Engineer: The target is a META domain-containing protein from Cytophagales: MLQPIGCKANSTFEGTWKLNAYQNLSDGTLQPDPDPDGHGVVLSFAEDGKSVSFKGHTVANAVSGSFIKDGSCNLANSVFGGTKVGEPTQWSNKVWSAMNSVVSYGQNEESLFIYFNDRTEVMIFSKVK

The starting binder is a nanobody, numbered sequentially along its chain: EVQLVESGGGLVQAGGSLRLSCAASGFTSTIQVMTWYRQAPGKEREWVAAIFIDGNTFYADSVKGRFTISRDNSKNTVYLQMNSLKPEDTAVYYCNVLSVSARSGVREYWGQGTQVTVSS

Backbone model:
Amino acid sequence: MLQPIGCKANSTFEGTWKLNAYQNLSDGTLQPDPDPDGHGVVLSFAEDGKSVSFKGHTVANAVSGSFIKDGSCNLANSVFGGTKVGEPTQWSNKVWSAMNSVVSYGQNEESLFIYFNDRTEVMIFSKVK
Amino acid sequence: EVQLVESGGGLVQAGGSLRLSCAASGFTSTIQVMTWYRQAPGKEREWVAAIFIDGNTFYADSVKGRFTISRDNSKNTVYLQMNSLKPEDTAVYYCNVLSVSARSGVREYWGQGTQVTVSS
């Protein structure tokens, strides 16, 4: 079921989400997962009030972090870290800078969009079940 | 079978309007974003507008204020309302879909295109 533009009262990060692609919103360039059947980037989120915590993995690393929901689907105070094995691709490596520059999000039941780098780019996730 | 069918192209005078449609069928996976691109003769294909499944929309600077992308939630159909058309908008317009499934991962699909010609 599709949702209207903007933040809905029932919006939530809860669950496990796999990163499918980045998209540059100034020129439309899409960067999909080069190995979509592989290990990928997978994050499990838990919410407690405005606090969002998460844990999971990139292609090569175990990761965790947090941020604060700051009204109207804005995000603040991002923290992202993990183990320090080199990522095998530029695609997998980009998530480290992306998660440290998140600014807002949008979603429906099956997809999560996390906007970053002054909302000029977006991470596109699908729900894992 | 996955299919993307564009329609609504044609010949129109400058200042006029057209409404493009892209009907998506055969998807067993989640359609996460639907996008219009265009390609003029002798030029590279360029991004025009995108609509994300969460309802957010984005536009290239050259079309902001003139074009509106929208989606019919019940039909897996995306529309591009093109107003105040200019000769520079003349191009083949392509529909693009990004979908995701656990089986096939991330997939990108393209329609065959529909011609828009804006006469001066």

Analyst: All structures and binding changes here are computed predictions, unconfirmed by measurement.

Engineer: If the binder adopts p.Gln32Phe + p.Asp54Asn, in CDR1 and CDR2, is the pair worth keeping?

Analyst: The starting design, our template, has no reliable pose, so its contacts are unknown. No, predicted binding declines. Adding an aromatic ring and removing a negative charge leaves the placement uncertain.

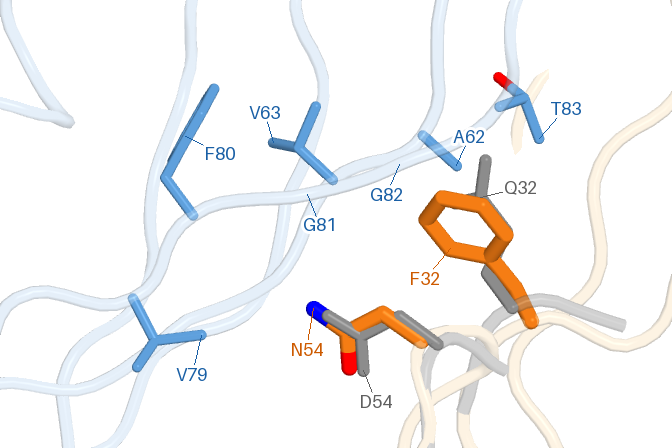
Binder p.Gln32Phe + p.Asp54Asn, old binder overlaid on the new pose, with old side chains gray, new ones orange and target residues including Val63 and Phe80 blue. The close-ups each come from a single predicted structure, whose polar contacts are dashed; the text goes by what most predictions agree on, which may be fewer bonds.

Engineer: Tell me if p.Asn56Ile + p.Gly105Leu, in CDR2 and CDR3, compromises binding.

Analyst: Yes, modelled binding is compromised. Both loops become more hydrophobic, but no dependable pose emerges to explain the loss.

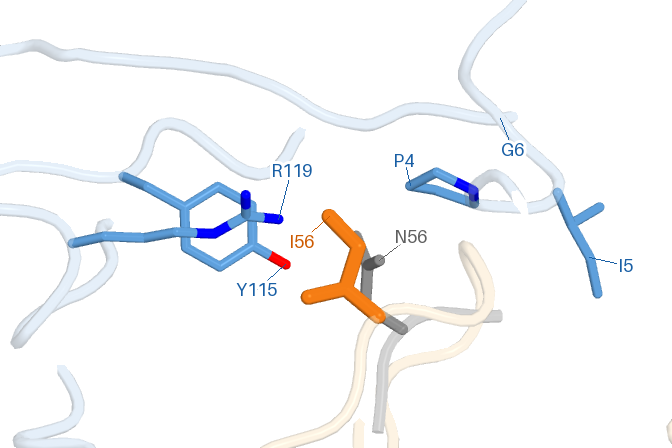
Binder p.Asn56Ile with target Ile5, Tyr115 and Arg119.

Engineer: Where does p.Thr57Ile + p.Phe58Leu, both in CDR2, stand relative to the template?

Analyst: Behind it in predicted binding. A hydroxyl and an aromatic ring go together, and with the pose unresolved, neither can be blamed.

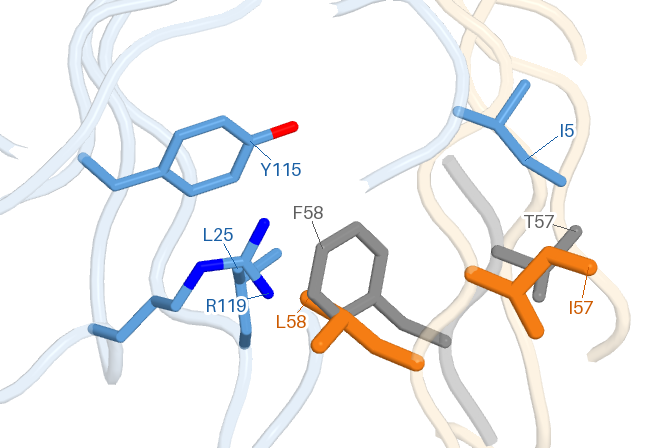
Binder p.Thr57Ile + p.Phe58Leu with target Leu25, Tyr115 and Arg119.

Engineer: Classify binding with p.Asp54Val alone as increased, decreased or unchanged.

Analyst: Decreased, by prediction. Both steps that remove this carboxylate fare worse, so it may be useful, though there is no trustworthy pose to show how.

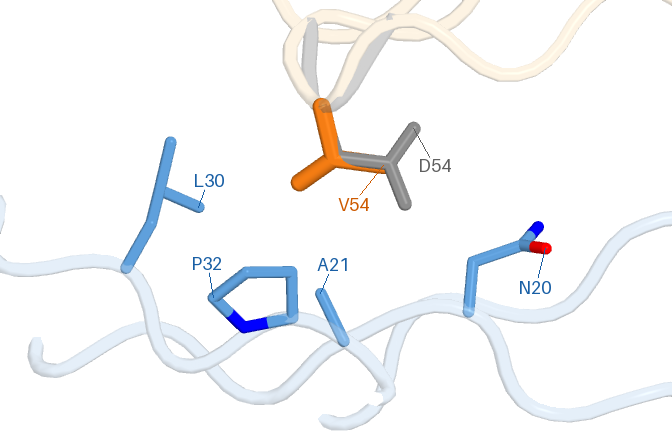
Binder p.Asp54Val, old binder overlaid on the new pose, with target Asn20 and Leu30.

Engineer: True or false: p.Gln32Asn + p.Asn56Ser + p.Leu98Ile, one substitution per CDR, changes binding very little.

Analyst: False; computed binding deteriorates. Two polar side chains shorten and a hydrophobic one changes its branching, and the binder still has no settled position.

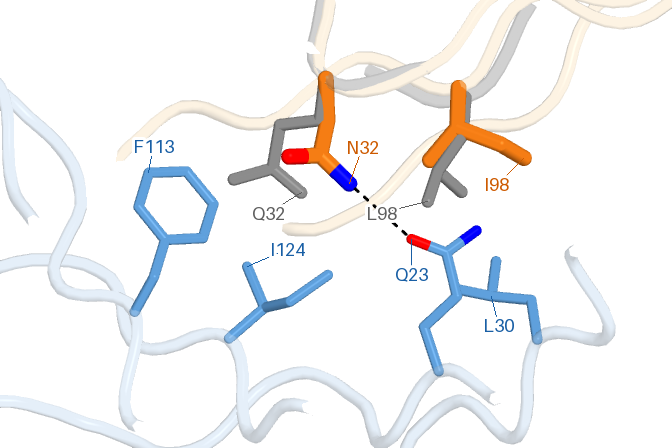
Binder p.Gln32Asn + p.Leu98Ile, old binder overlaid on the new pose, with target Leu30 and Phe113.

Engineer: Would p.Thr35Ser + p.Phe52Val, in CDR1 and CDR2, be worth keeping?

Analyst: No, binding is expected to decline. Both side chains get smaller, but the placement is too uncertain to say what is lost.

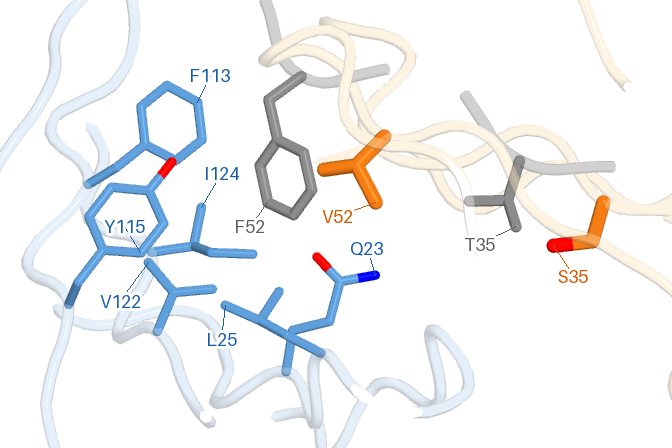
Binder p.Thr35Ser + p.Phe52Val with target Leu25, Phe113 and Tyr115.

Engineer: Does p.Phe52Leu + p.Phe58Leu compromise binding?

Analyst: It does in the prediction, again without a reliable pose. Leucine keeps both CDR2 positions hydrophobic, so ring size or shape may matter at one or both.

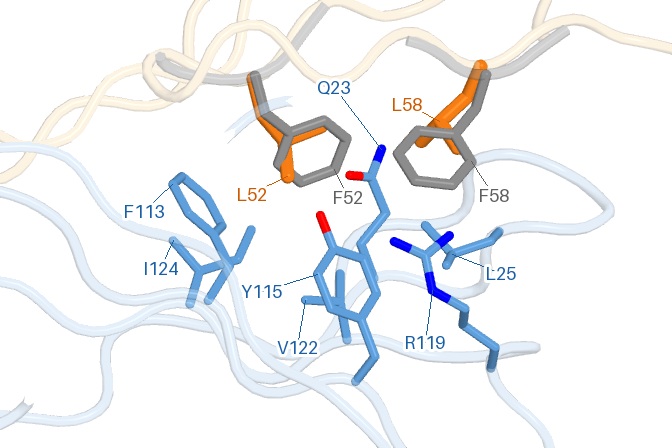
Binder p.Phe52Leu + p.Phe58Leu with target Leu25, Tyr115 and Val122.

Engineer: Where does p.Val33Pro + p.Phe58Ile, in CDR1 and CDR2, stand?

Analyst: Behind the template, as modelled. Proline restricts the backbone and isoleucine replaces a flat ring, but the pose stays undefined and the cause unclear.

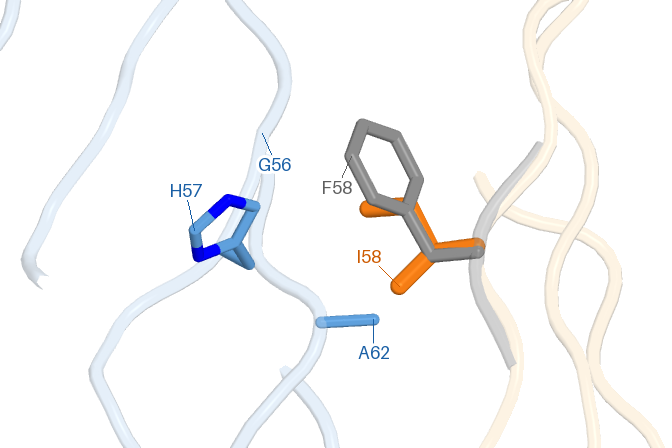
Binder p.Phe58Ile, old binder overlaid on the new pose, with target Gly56, His57 and Ala62.

Engineer: Is binding increased, decreased or unchanged with p.Phe52Lys?

Analyst: Predicted binding is decreased, with no firm placement. Valine, leucine and now lysine at this position all appear in poorer designs, which suggests a preference for the aromatic ring.

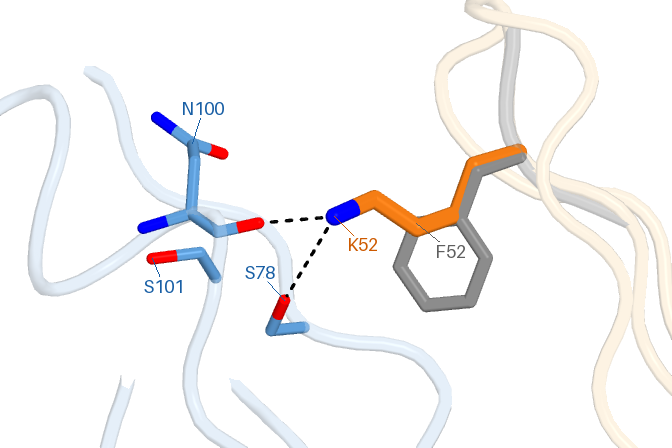
Binder p.Phe52Lys, old binder overlaid on the new pose, with target Ser78, Asn100 and Ser101.

Engineer: True or false: p.Val33Ile + p.Ala102Ser + p.Val106Leu, spanning CDR1 and CDR3, changes binding very little.

Analyst: False; predicted binding improves, and this becomes the template. There is now a defined pose, with binder Ile33 resting against target Phe113 and Ile124. Binder Ser102 grazes target Lys127, and binder Leu106 brushes target Asn20, Ala21, Leu30 and Pro32. Isoleucine's extra carbon may help it reach the hydrophobic face of the target's strands, but no substitution can be credited separately.

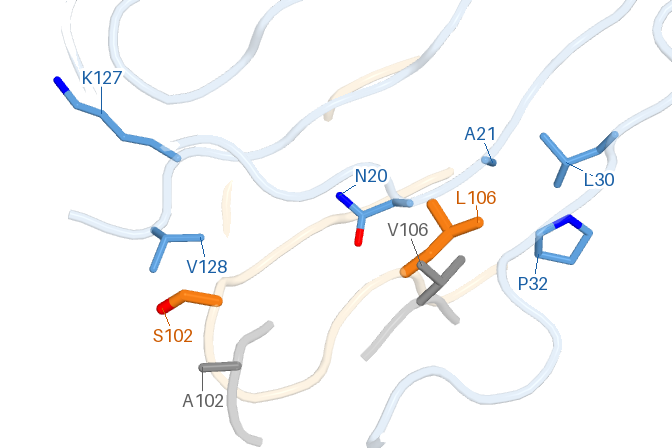
Binder p.Ala102Ser + p.Val106Leu with target Asn20, Leu30 and Lys127.

Engineer: Binder Gly55, in CDR2, only skims target Ile5. Would p.Gly55Ser be worth adopting?

Analyst: Not especially; computed binding barely changes, and the template keeps glycine. Serine makes the same faint contact, so its hydroxyl apparently adds little.

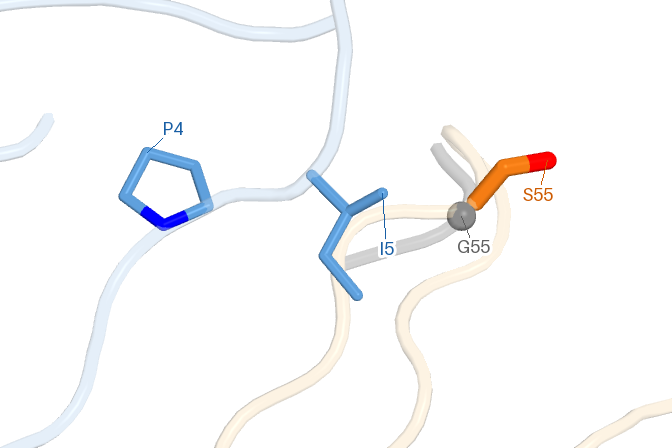
Binder p.Gly55Ser with target Pro4 and Ile5.

Engineer: Tell me if p.Thr30Leu + p.Phe58Ile compromises binding.

Analyst: In the template, CDR1's Thr30 hydrogen-bonds to target Glu110, and binder Phe58 lies against target Leu25 and Tyr115. Yes, predicted binding is severely compromised, and the pose becomes unreliable. Leucine's side chain cannot hydrogen-bond, and isoleucine probably covers the target less well than a ring. Either could contribute.

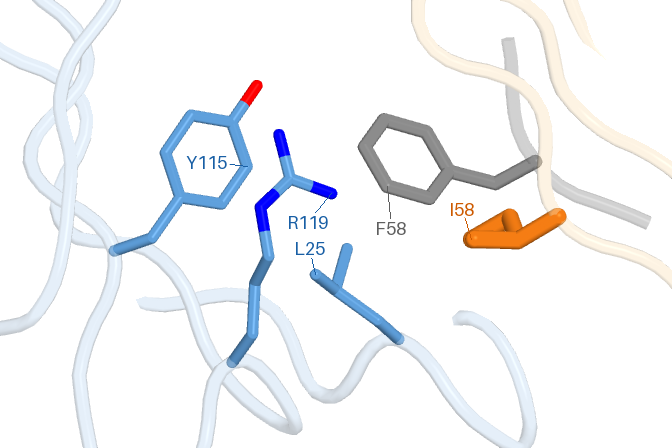
Binder p.Phe58Ile with target Leu25, Tyr115 and Arg119.

Engineer: Binder Gln32 both hydrogen-bonds to and presses against target Ser111. Where does p.Gln32Asp stand relative to the template?

Analyst: Far ahead in predicted binding, so it is carried forward. Aspartate keeps the hydrogen bond without that packing. In CDR3, Val100 now meets target Ser111, and binder Ser102 hydrogen-bonds to target Glu110 through backbone and side chain. Binder Thr30 loses its bond to that glutamate, and binder Asp54 leaves target Gln107. The shorter side chain may let CDR3 settle closer. Length may not be everything, since the equally short asparagine appears in an earlier losing combination, and no salt bridge emerges to explain a role for the charge.

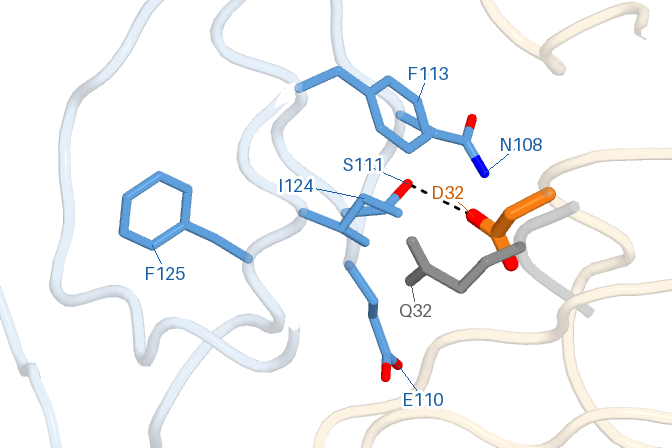
Binder p.Gln32Asp with target Glu110, Ser111 and Phe113.

Engineer: Binder Phe58 still sits on target Leu25 and Tyr115. Classify the effect of p.Phe58Ser on binding.

Analyst: Greatly decreased in the prediction. Serine hydrogen-bonds to the backbone of target Leu25, but the ring's packing is gone. Binder Phe52 also loses target Tyr115, and binder Asp54 loses target Phe113. The ring likely both covers this patch and steadies its neighbours, which fits the losses in combinations carrying leucine or isoleucine here.

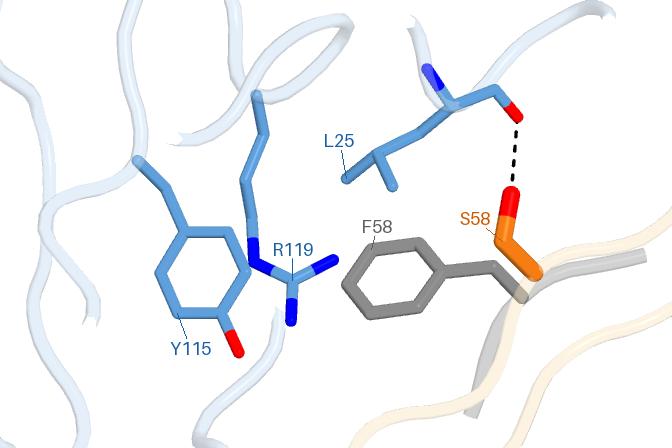
Binder p.Phe58Ser with target Leu25, Tyr115 and Arg119.

Engineer: True or false: p.Thr57Ile + p.Ser102Tyr changes binding very little.

Analyst: Binder Thr57 has no persistent target contact, while binder Ser102 has those bonds to target Glu110. False; modelled binding improves, and both substitutions enter the template. Binder Tyr102 trades the bonds for packing against target Val128 and Lys129, whereas binder Ile57 finds no steady partner.

Elsewhere, binder Val100 moves from target Ser111 to Asn20 and Ile124, and binder Asp54 regains target Gln107. Binder Ile33 loses target Ile124, and binder Leu106 loses a backbone hydrogen bond to target Asn20. A broad ring suits valine and the hydrocarbon stem of lysine, so tyrosine plausibly helps, though this step does not isolate it.

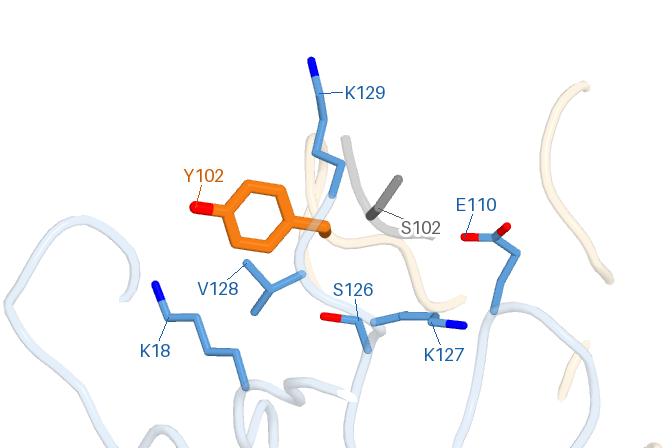
Binder p.Ser102Tyr with target Glu110, Val128 and Lys129.

Engineer: If p.Ser29Thr + p.Asn56Ser + p.Leu106Val is adopted, is it worth keeping?

Analyst: CDR1's Ser29 has no lasting target contact. Binder Asn56 hydrogen-bonds to target Tyr115 and Arg119 and leans on that tyrosine, while binder Leu106 rests on target Leu30. No, predicted binding declines sharply, and the pose is no longer dependable. The shorter side chains at 56 and 106 may fail to reach their partners, but the effects cannot be separated.

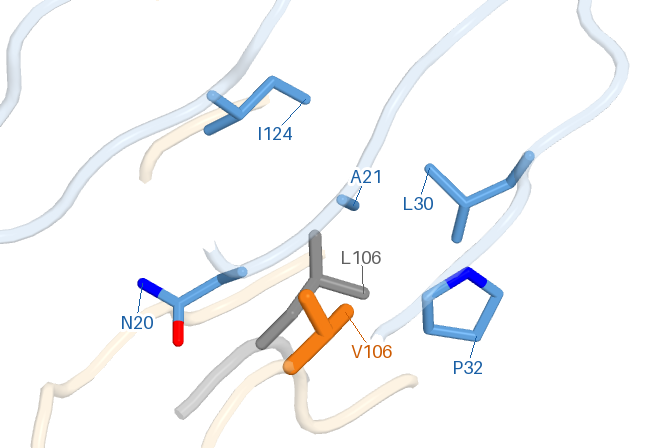
Binder p.Leu106Val with target Asn20, Leu30 and Pro32.

Engineer: Binder Ile33 contacts target Phe113, and binder Leu106 contacts target Leu30. Does p.Ile33Val + p.Leu106Gln compromise binding?

Analyst: Yes, heavily, according to the prediction, and the binder loses its defined placement. Trimming one hydrophobic side chain and making the other polar could weaken either contact, or both.

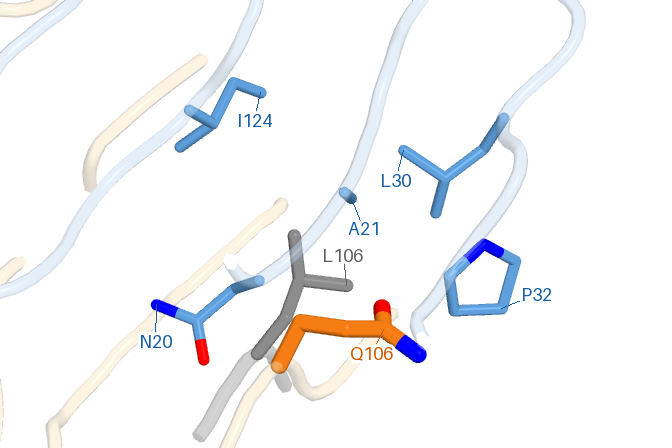
Binder p.Leu106Gln with target Ala21, Leu30 and Pro32.

Engineer: Binder Gly55 lightly touches target Ile5 and Gly6, and CDR3's Ser101 grazes target Asn20 and Ser126. Where does p.Gly55Thr + p.Ser101Glu stand?

Analyst: Far behind the template in computed binding. Binder Thr55 hydrogen-bonds to the backbone of target Ile5 and Gly6, but binder Glu101 holds no steady contact, and binder Val100 loses target Ile124. Branched threonine may strain a loop that tolerates serine, or glutamate may displace CDR3. The contacts do not settle which.

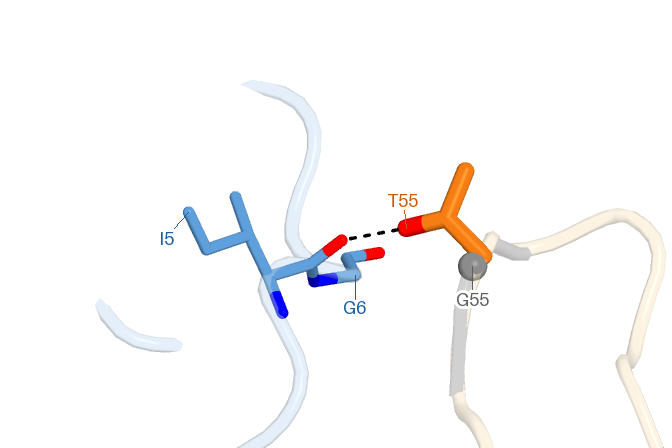
Binder p.Gly55Thr with target Ile5 and Gly6.

Engineer: Which design is best overall?

Analyst: The one carrying p.Gln32Asp + p.Val33Ile + p.Thr57Ile + p.Ala102Tyr + p.Val106Leu. It is predicted to bind far better than the start, with a confidently modelled interface: EVQLVESGGGLVQAGGSLRLSCAASGFTSTIDIMTWYRQAPGKEREWVAAIFIDGNIFYADSVKGRFTISRDNSKNTVYLQMNSLKPEDTAVYYCNVLSVSYRSGLREYWGQGTQVTVSS

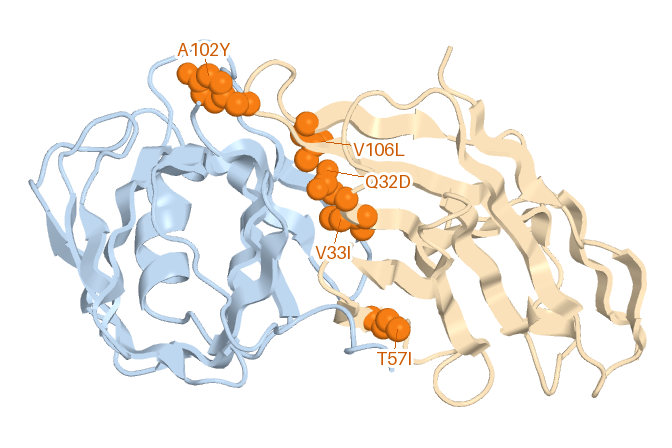
The whole final complex, target pale blue and binder pale orange, with side chains that differ from the start as orange spheres.

Engineer: What does this target want from a binder?

Analyst: The predictions favor aromatic and hydrophobic cover for target Leu25, Phe113 and Tyr115. Binder Phe52 spans that patch, joined by Phe58 on one side and Ile33 and Ile53 on the other, while framework Trp47 lies along the target's Leu25 to Gly28.

Around it, they favor short polar side chains that hydrogen-bond: binder Asp32 to target Ser111, binder Asp54 to target Tyr115, and binder Asn56 to target Tyr115 and Arg119. In CDR3 they favor packing, with Leu98 and Leu106 on target Leu30, binder Val100 on target Ile124, and binder Tyr102 on target Val128 and Lys129. Several of these preferences rest on contacts or combined substitutions alone.

The predictions argue against removing the rings at binder positions 52 and 58 and, less directly, against shrinking 33, 56 or 106 or making 106 polar. A new hydrogen bond is not expected to make up for lost packing at the centre of this interface.